# Substitutions in a minibinder against toxin ParE1

The target is toxin ParE1 from Planktotalea frisia.

Target sequence: MSSFFVSDAASLRINEIYRCTRKTWGDPQARKYILGLFDLFDQLARRERPWRVIPAEFGVQGYFTQYEKHFLFWRKRKDGGISILSILAQNMDVANHLSSDAK

Starting binder: MSKKKKKQLKEIEQVFSNFLNQVKLFKKSAKSGRVSPEDLEWFIIVIKYYFKKLFKLIKKLLQ

Predicted complex (target, then binder):
């Protein structure tokens, strides 16, 4: 099992999640949420967490996994690792945001 | 060098590459003049995560 790579789009999404969570719930909770998210990336890179196939209607090939109030979208890499494509809140317009982030 | 050690070194290189991409994104924010205390706290979290991961991989290589 290889490590994970975080795309530029996903990196910006994670920073926004940190900012939002910090504003809503404070520093300790925001840090815990973000560190848990990175731990999930590691677990997925080792294939140690379940995942589902992105529904075809979203027009993006890959997989998704739920993390708390977010959906994590990712793809397998040829080197055996994974690429994190996006992380979107469950109330967001996934179809539009995912296709833009996955480019 | 053994096949196992070559794979472990490749993992270390990949983690370094991913970290450097995060540094590049942070530099982009800094050049725009929009580095807030929150951005610095974010970057500290990123640094701590990647260095902890690198140290674990290096320890593994020495076994």
């Amino acid at each position: 099992m290889s490590s994970f790579f975080v795309s530029d789009a996903a990196s910006l999404r994670i920073n926004e999640i940190y900012r939002c969570t910090r504003k809503t719930w404070g520093d300790p909770q925001a840090r815990k949420y973000i560190l848990g998210l990175f731990d999930l990336f590691d677990q997925l890179a080792r294939r140690e967490r379940p995942w589902r196939v992105i529904p075809a209607e979203f027009g993006v090939q890959g997989y998704f996994t739920q993390y708390e109030k977010h959906f994590l979208f990712w793809r397998k890499r040829k080197d055996g690792g994974i690429s994190i494509l996006s992380i979107l809140a469950q109330n967001m317009d996934v179809a539009n945001h995912l296709s833009s982030d996955a480019k | 060098m053994s096949k196992k050690k070559k794979k472990q070194l490749k993992e270390i290189e990949q983690v370094f590459s991913n970290f450097l991409n995060q540094v590049k994104l942070f530099k982009k924010s800094a050049k725009s003049g929009r580095v807030s205390p929150e951005d610095l706290e974010w970057f500290i979290i990123v640094i701590k995560y990647y260095f902890k991961k690198l140290f674990k991989l290096i320890k593994k290589l020495l076994q």

All structures and effects described here are computer predictions, with no laboratory measurement behind them.

1. Q14I replaces a glutamine in the binder's first helix that hydrogen-bonds to target D79. Owing to this substitution, the modelled complex strengthens greatly. The isoleucine lies against target M1, S3 and F5, and covering that partly nonpolar patch is probably worth more than the hydrogen bond. Q14I enters the baseline, the best design so far.

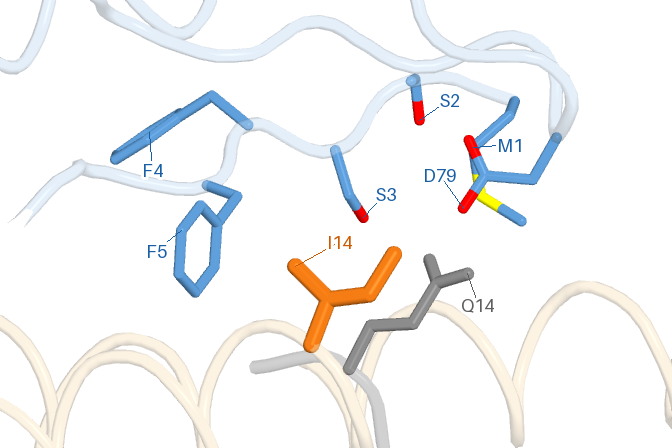
Q14I beside target M1, S3, F5 and D79, with the old side chain gray, the new one orange and target residues blue. The close-ups each come from a single predicted structure, whose polar contacts are dashed; a bond that most other predictions lack is treated as absent in the text.

2. L25I/Y49R alters both helices. Binder L25, in the first, rests on target D8, while Y49, in the second, contacts target F4 and F38 and hydrogen-bonds to D42. This variant sharply reduces predicted affinity and is dropped. The isoleucine moves to target S11 and L12; the arginine keeps F38 and forms salt bridges with target D39 and D42. A charge may be a poor trade beside the target's phenylalanines, though either substitution could be responsible.

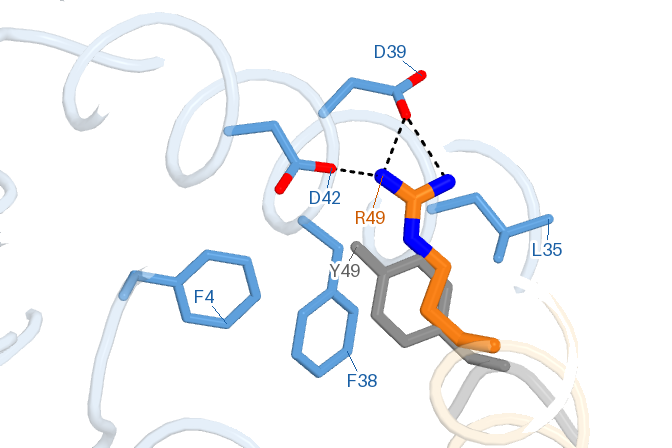
Y49R with target F4, F38, D39 and D42.

3. Q22E puts a charge on a first-helix residue that hydrogen-bonds to target S11. With this modification, computed affinity falls steeply, and the baseline stands. The glutamate keeps the same hydrogen bond, so the contacts do not explain the loss.

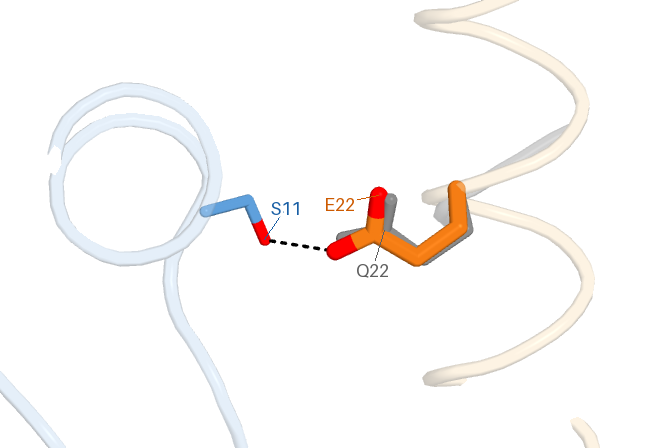
Q22E with target S11.

4. E41L removes a second-helix glutamate that forms a salt bridge with target R31 but lies near the like-charged D27. The variant is predicted to bind much more weakly than the baseline and is set aside. Leucine settles against target Y18. Losing the salt bridge may be the cost in this particular arrangement of the interface.

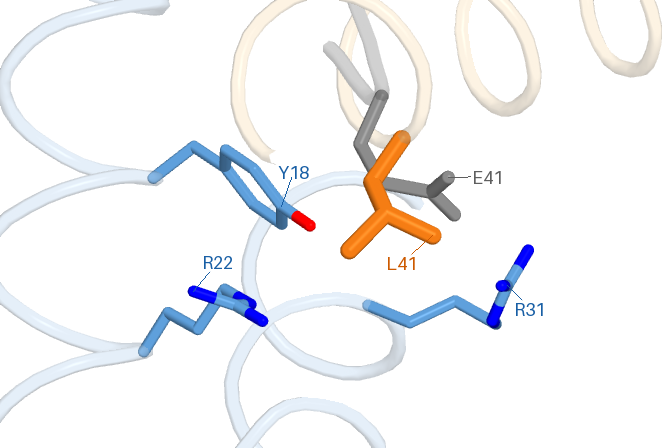
E41L with target Y18, R22 and R31.

5. N18F/D39E changes a polar contact on each helix. Binder N18 hydrogen-bonds to the backbone of target F4 and V6 and touches F5, while binder D39 forms a salt bridge with target R19. According to the prediction, the pair makes the binder far worse at holding the target, and neither is kept. The model cannot place the binder reliably, so there are no new contacts to interpret. Phenylalanine cannot make the asparagine's hydrogen bonds, but the two effects are not separable here.

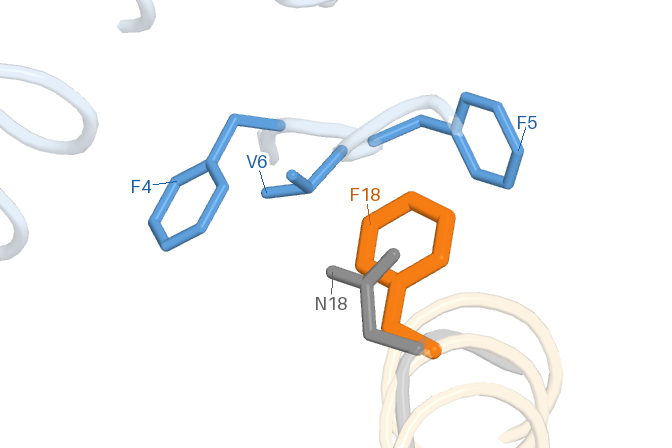
N18F with target F4, V6 and the intervening F5.

6. E38D/W42F shrinks two second-helix side chains. Binder E38 touches target R19 and forms a salt bridge with R22; W42 sits among target I14, N15, Y18 and I34. The pair leaves the binder much stronger in the prediction. Aspartate retains the R22 bridge, and phenylalanine retains the tryptophan's partners. Elsewhere, binder N21 and K24 engage target D8, and binder I45 reaches target L35. Smaller side chains may let the helices seat better, although neither substitution can be credited alone. Both join the baseline.

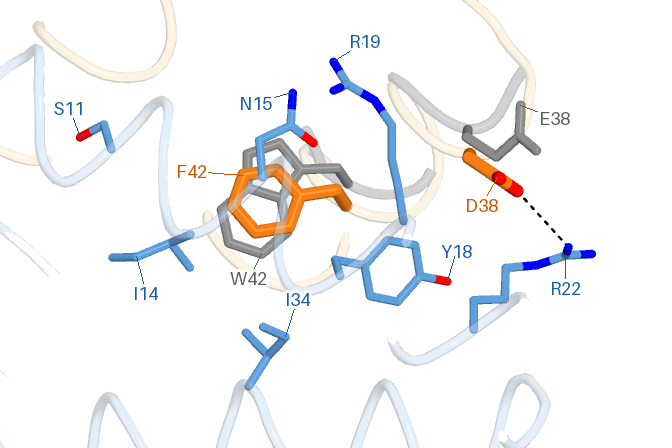
W42F and E38D with target I14, N15, Y18, R19, R22 and I34.

7. N21K/Y49K introduces a lysine into each helix. Binder N21 hydrogen-bonds to target D8, and Y49 now touches target F4, L35 and F38 while bonding to D42. With these substitutions the predicted complex weakens, so the baseline is unchanged. Binder K21 lies along target F5, V6 and S7 and pairs with D8. Binder K49 pairs with target D39 but keeps only F38 of its old partners. As in variant 2, a positive charge at 49 may be unwelcome despite a new salt bridge, but again it is not tested alone.

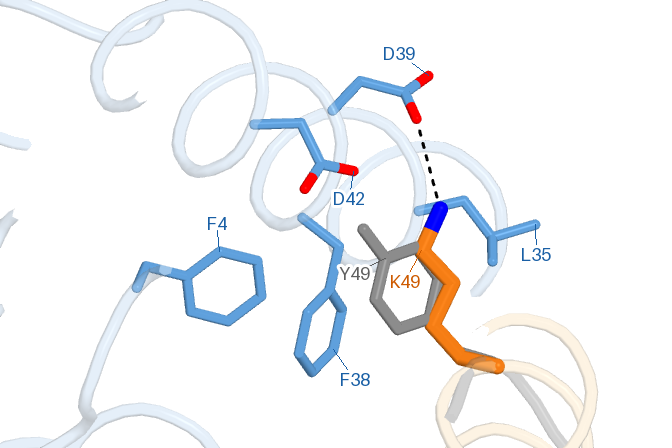
Y49K with target F4, L35, F38, D39 and D42.

8. Q22E/I45F combines changes at binder Q22, which now only grazes target S11, and at I45, which lies against target Y18, R31 and L35 from the second helix. The variant is roughly neutral for predicted affinity and is not adopted. Glutamate hydrogen-bonds to target S11, and phenylalanine exchanges target Y18 for I34 while keeping R31 and L35. Either the penalty of Q22E depends on the surrounding design, or I45F offsets it.

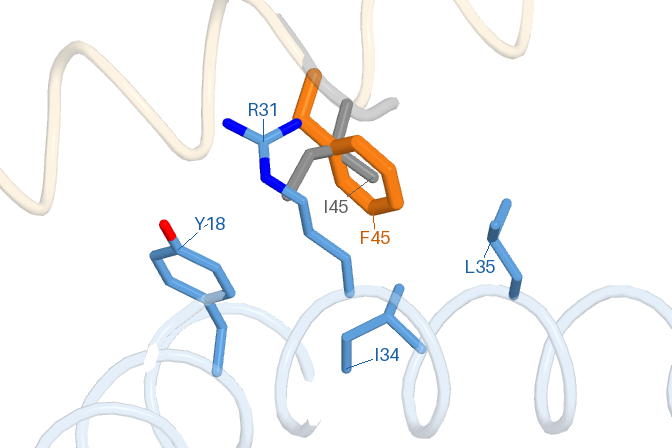
I45F with target Y18, R31, I34 and L35.

9. N18F/E41Q replaces the binder asparagine that bonds to the backbone of target F4 and V6, along with binder E41, which now rests on target Y18. Modelled affinity falls, and the pair is discarded. The new ring contacts target F4, F5 and R77, while the glutamine stays on Y18. The lost backbone bonds are the likelier cause, though binder K24 and Y49 also lose their polar contacts with target D8 and D42.

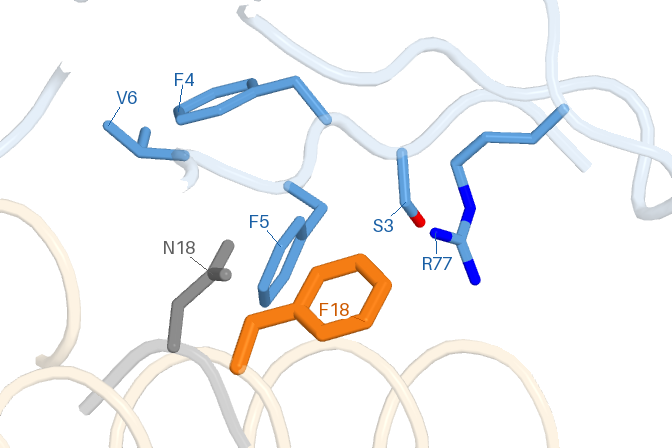
N18F with target F4, F5, V6 and R77.

10. E41L returns on the current baseline, where the glutamate leans on target Y18 without a salt bridge to R31. The variant is about equal to the baseline in predicted binding and is not carried forward. Leucine keeps the Y18 contact. Set beside variant 4, this suggests that the glutamate matters mainly when it reaches the target's arginine.

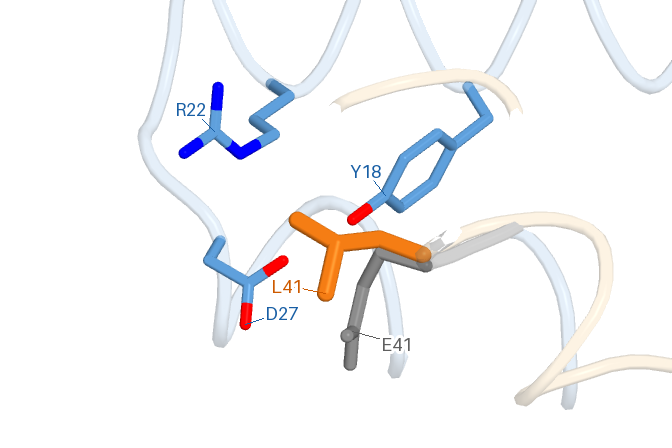
E41L with target Y18, R22 and D27.

11. D39T removes the second-helix aspartate paired with target R19. According to the prediction, it makes the binder worse at holding the target, so the aspartate stays. Threonine hydrogen-bonds to target N15 instead, and binder F42 loses touch with target I34. A neutral hydrogen bond apparently does not make up for the salt bridge.

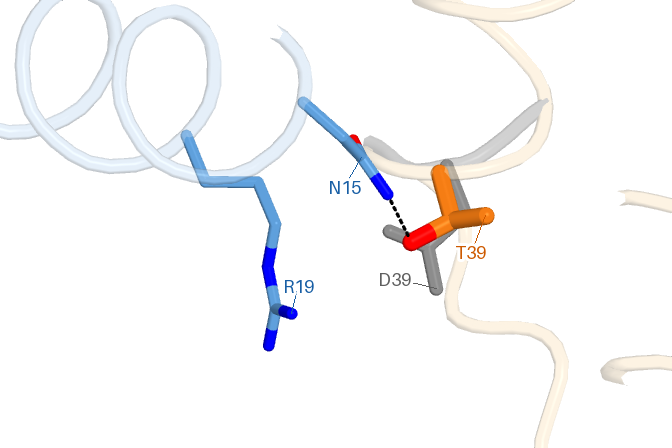
D39T with target N15 and R19.

12. E11K/F42M reverses the charge of first-helix E11, which hydrogen-bonds to target S2, and replaces the binder ring seated among target I14, N15, Y18 and I34. The pair leaves the binder far weaker in the model and is dropped. Lysine touches target M1 without the S2 bond, methionine keeps the ring's partners, and binder K24 loses its bridge to target D8. The lost polar contacts or methionine's flexibility could each contribute.

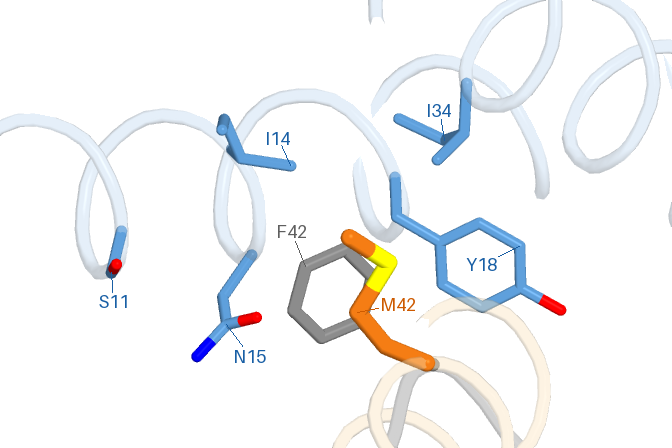
F42M with target I14, N15, Y18 and I34.

13. N18F, this time alone, replaces the binder's link to the backbone of target F4 and V6. Owing to this substitution, the predicted complex weakens greatly, and the asparagine is retained. The ring spreads over target S3, F4, F5 and R77, while binder I14, K24 and Y50 lose contacts. The edge of a strand offers backbone groups that need polar partners, which probably explains why added nonpolar contact is no replacement.

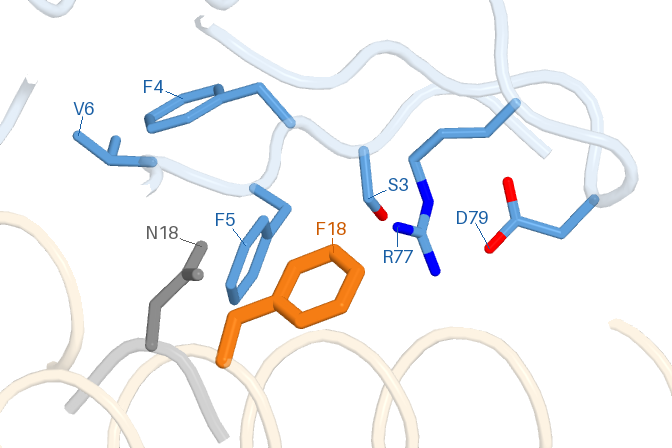
N18F with target S3, F4, F5, V6 and R77.

14. F42R puts a charged side chain where the binder's phenylalanine meets target I14, N15, Y18 and I34. This variant strongly reduces computed affinity and is not kept. Arginine touches target I14 and Y18 and hydrogen-bonds to N15, but loses I34; the binder's first helix also loses bonds to target V6 and D8. Burying a charge in this largely nonpolar site is probably costly.

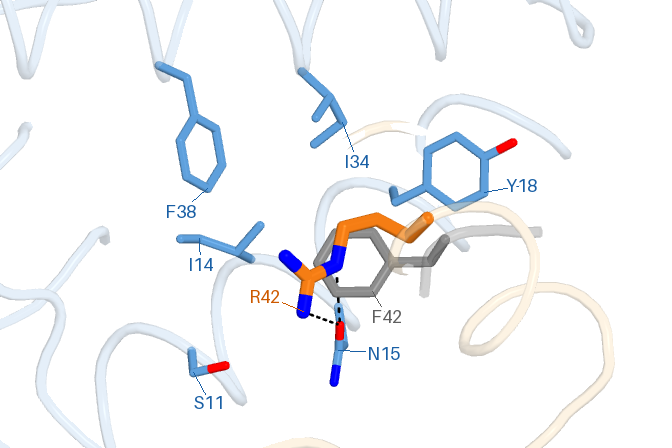
F42R with target I14, N15, Y18 and I34.

15. D39W swaps the binder aspartate paired with target R19 for a large aromatic residue. With this modification, predicted affinity falls sharply, and the baseline stands. No dependable binding arrangement emerges. Loss of the salt bridge would agree with variant 11, and the added bulk may compound it.

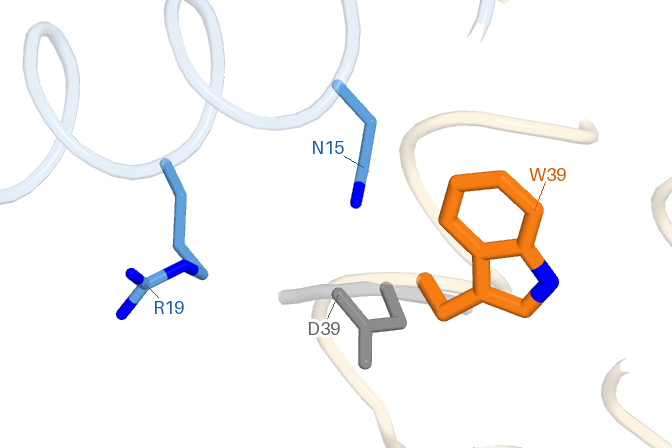
D39W with target N15 and R19.

16. L25Y/F42V enlarges the binder residue resting on target D8 and shrinks the one among target I14, N15, Y18 and I34. The variant is predicted to bind about as well as the baseline and is not adopted. Valine reaches only target N15 and Y18, whereas tyrosine covers target D8, S11 and L12 and hydrogen-bonds to the L12 backbone. A gain at binder position 25 may balance a loss at 42, or both changes may simply be tolerated.

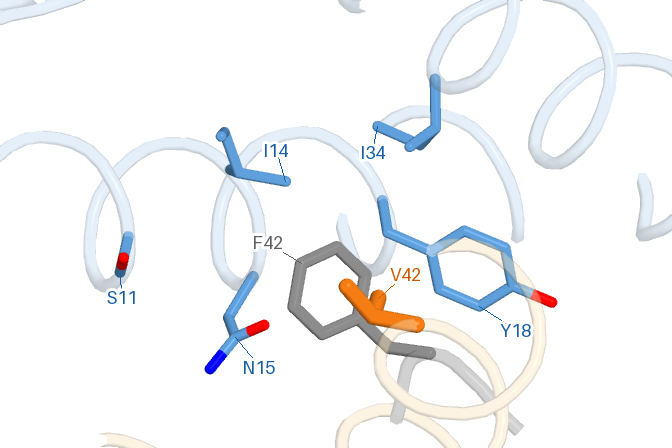
F42V with target I14, N15, Y18 and I34.

17. I45Q makes a polar residue of the binder isoleucine that contacts target Y18, R31 and L35. According to the prediction, it makes the binder much worse at holding the target, and it is discarded. The model finds no trustworthy placement for the binder. Together with variant 8, this suggests that the position needs a hydrophobic side chain more than one exact shape.

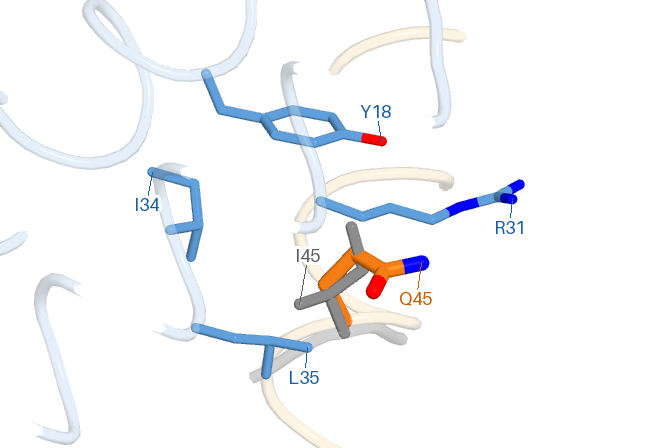
I45Q with target Y18, R31, I34 and L35.

18. S17E/Y49V changes a first-helix serine that only brushes target F5, and the binder tyrosine that touches target F4, L35 and F38 and bonds to D42. The pair leaves the binder stronger in the prediction, and both substitutions are kept. Glutamate lies against target F5, valine retains only F38, and binder K10 and E11 pick up contacts with target D79 and M1. The longer side chain at 17 may cover F5 better, and a compact nonpolar residue may suit F38, but neither effect is isolated.

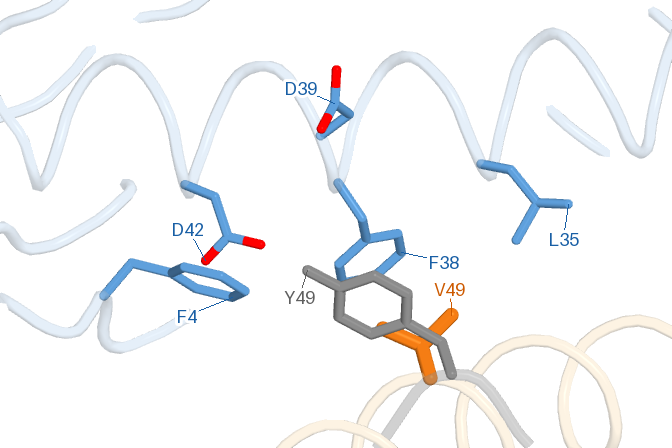
Y49V with target F4, L35, F38, D39 and D42.

Variant 18 is the best design overall. It carries Q14I/S17E/E38D/W42F/Y49V, has a confidently modelled interface, and is predicted to bind far better than the starting binder.

Final binder: MSKKKKKQLKEIEIVFENFLNQVKLFKKSAKSGRVSPDDLEFFIIVIKVYFKKLFKLIKKLLQ

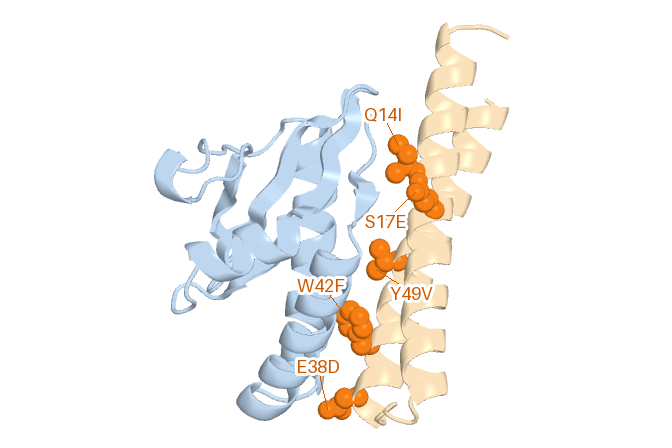
The final complex, with the target pale blue, the binder pale orange and side chains that differ from the start shown as orange spheres.

Along the binder's first helix, the predictions favor a hydrophobic residue at 14 over target S3 and F5, and asparagine at 18 to bond with the backbone of target F4 and V6. Binder E11, which bonds to target S2, and E17, against target F5, accompany these, although their separate value is untested.

Along the second helix, they favor a nonpolar core: phenylalanine at 42 among target I14, N15, Y18 and I34, isoleucine at 45 against target Y18 and R31, and V46, V49 and Y50 around target F38. Acidic residues border that core, with binder D38 paired to target R22, D39 to R19, and E41 to R31 in the final model. The preferences at 38, 42 and 49 rest partly on paired substitutions, and the value of E41 depends on context.

The predictions argue against phenylalanine at binder position 18, arginine at 42, glutamine at 45 and removal of the aspartate at 39. Less firmly, they disfavor glutamate at 22 and a positive charge at 49, even when that charge makes new salt bridges.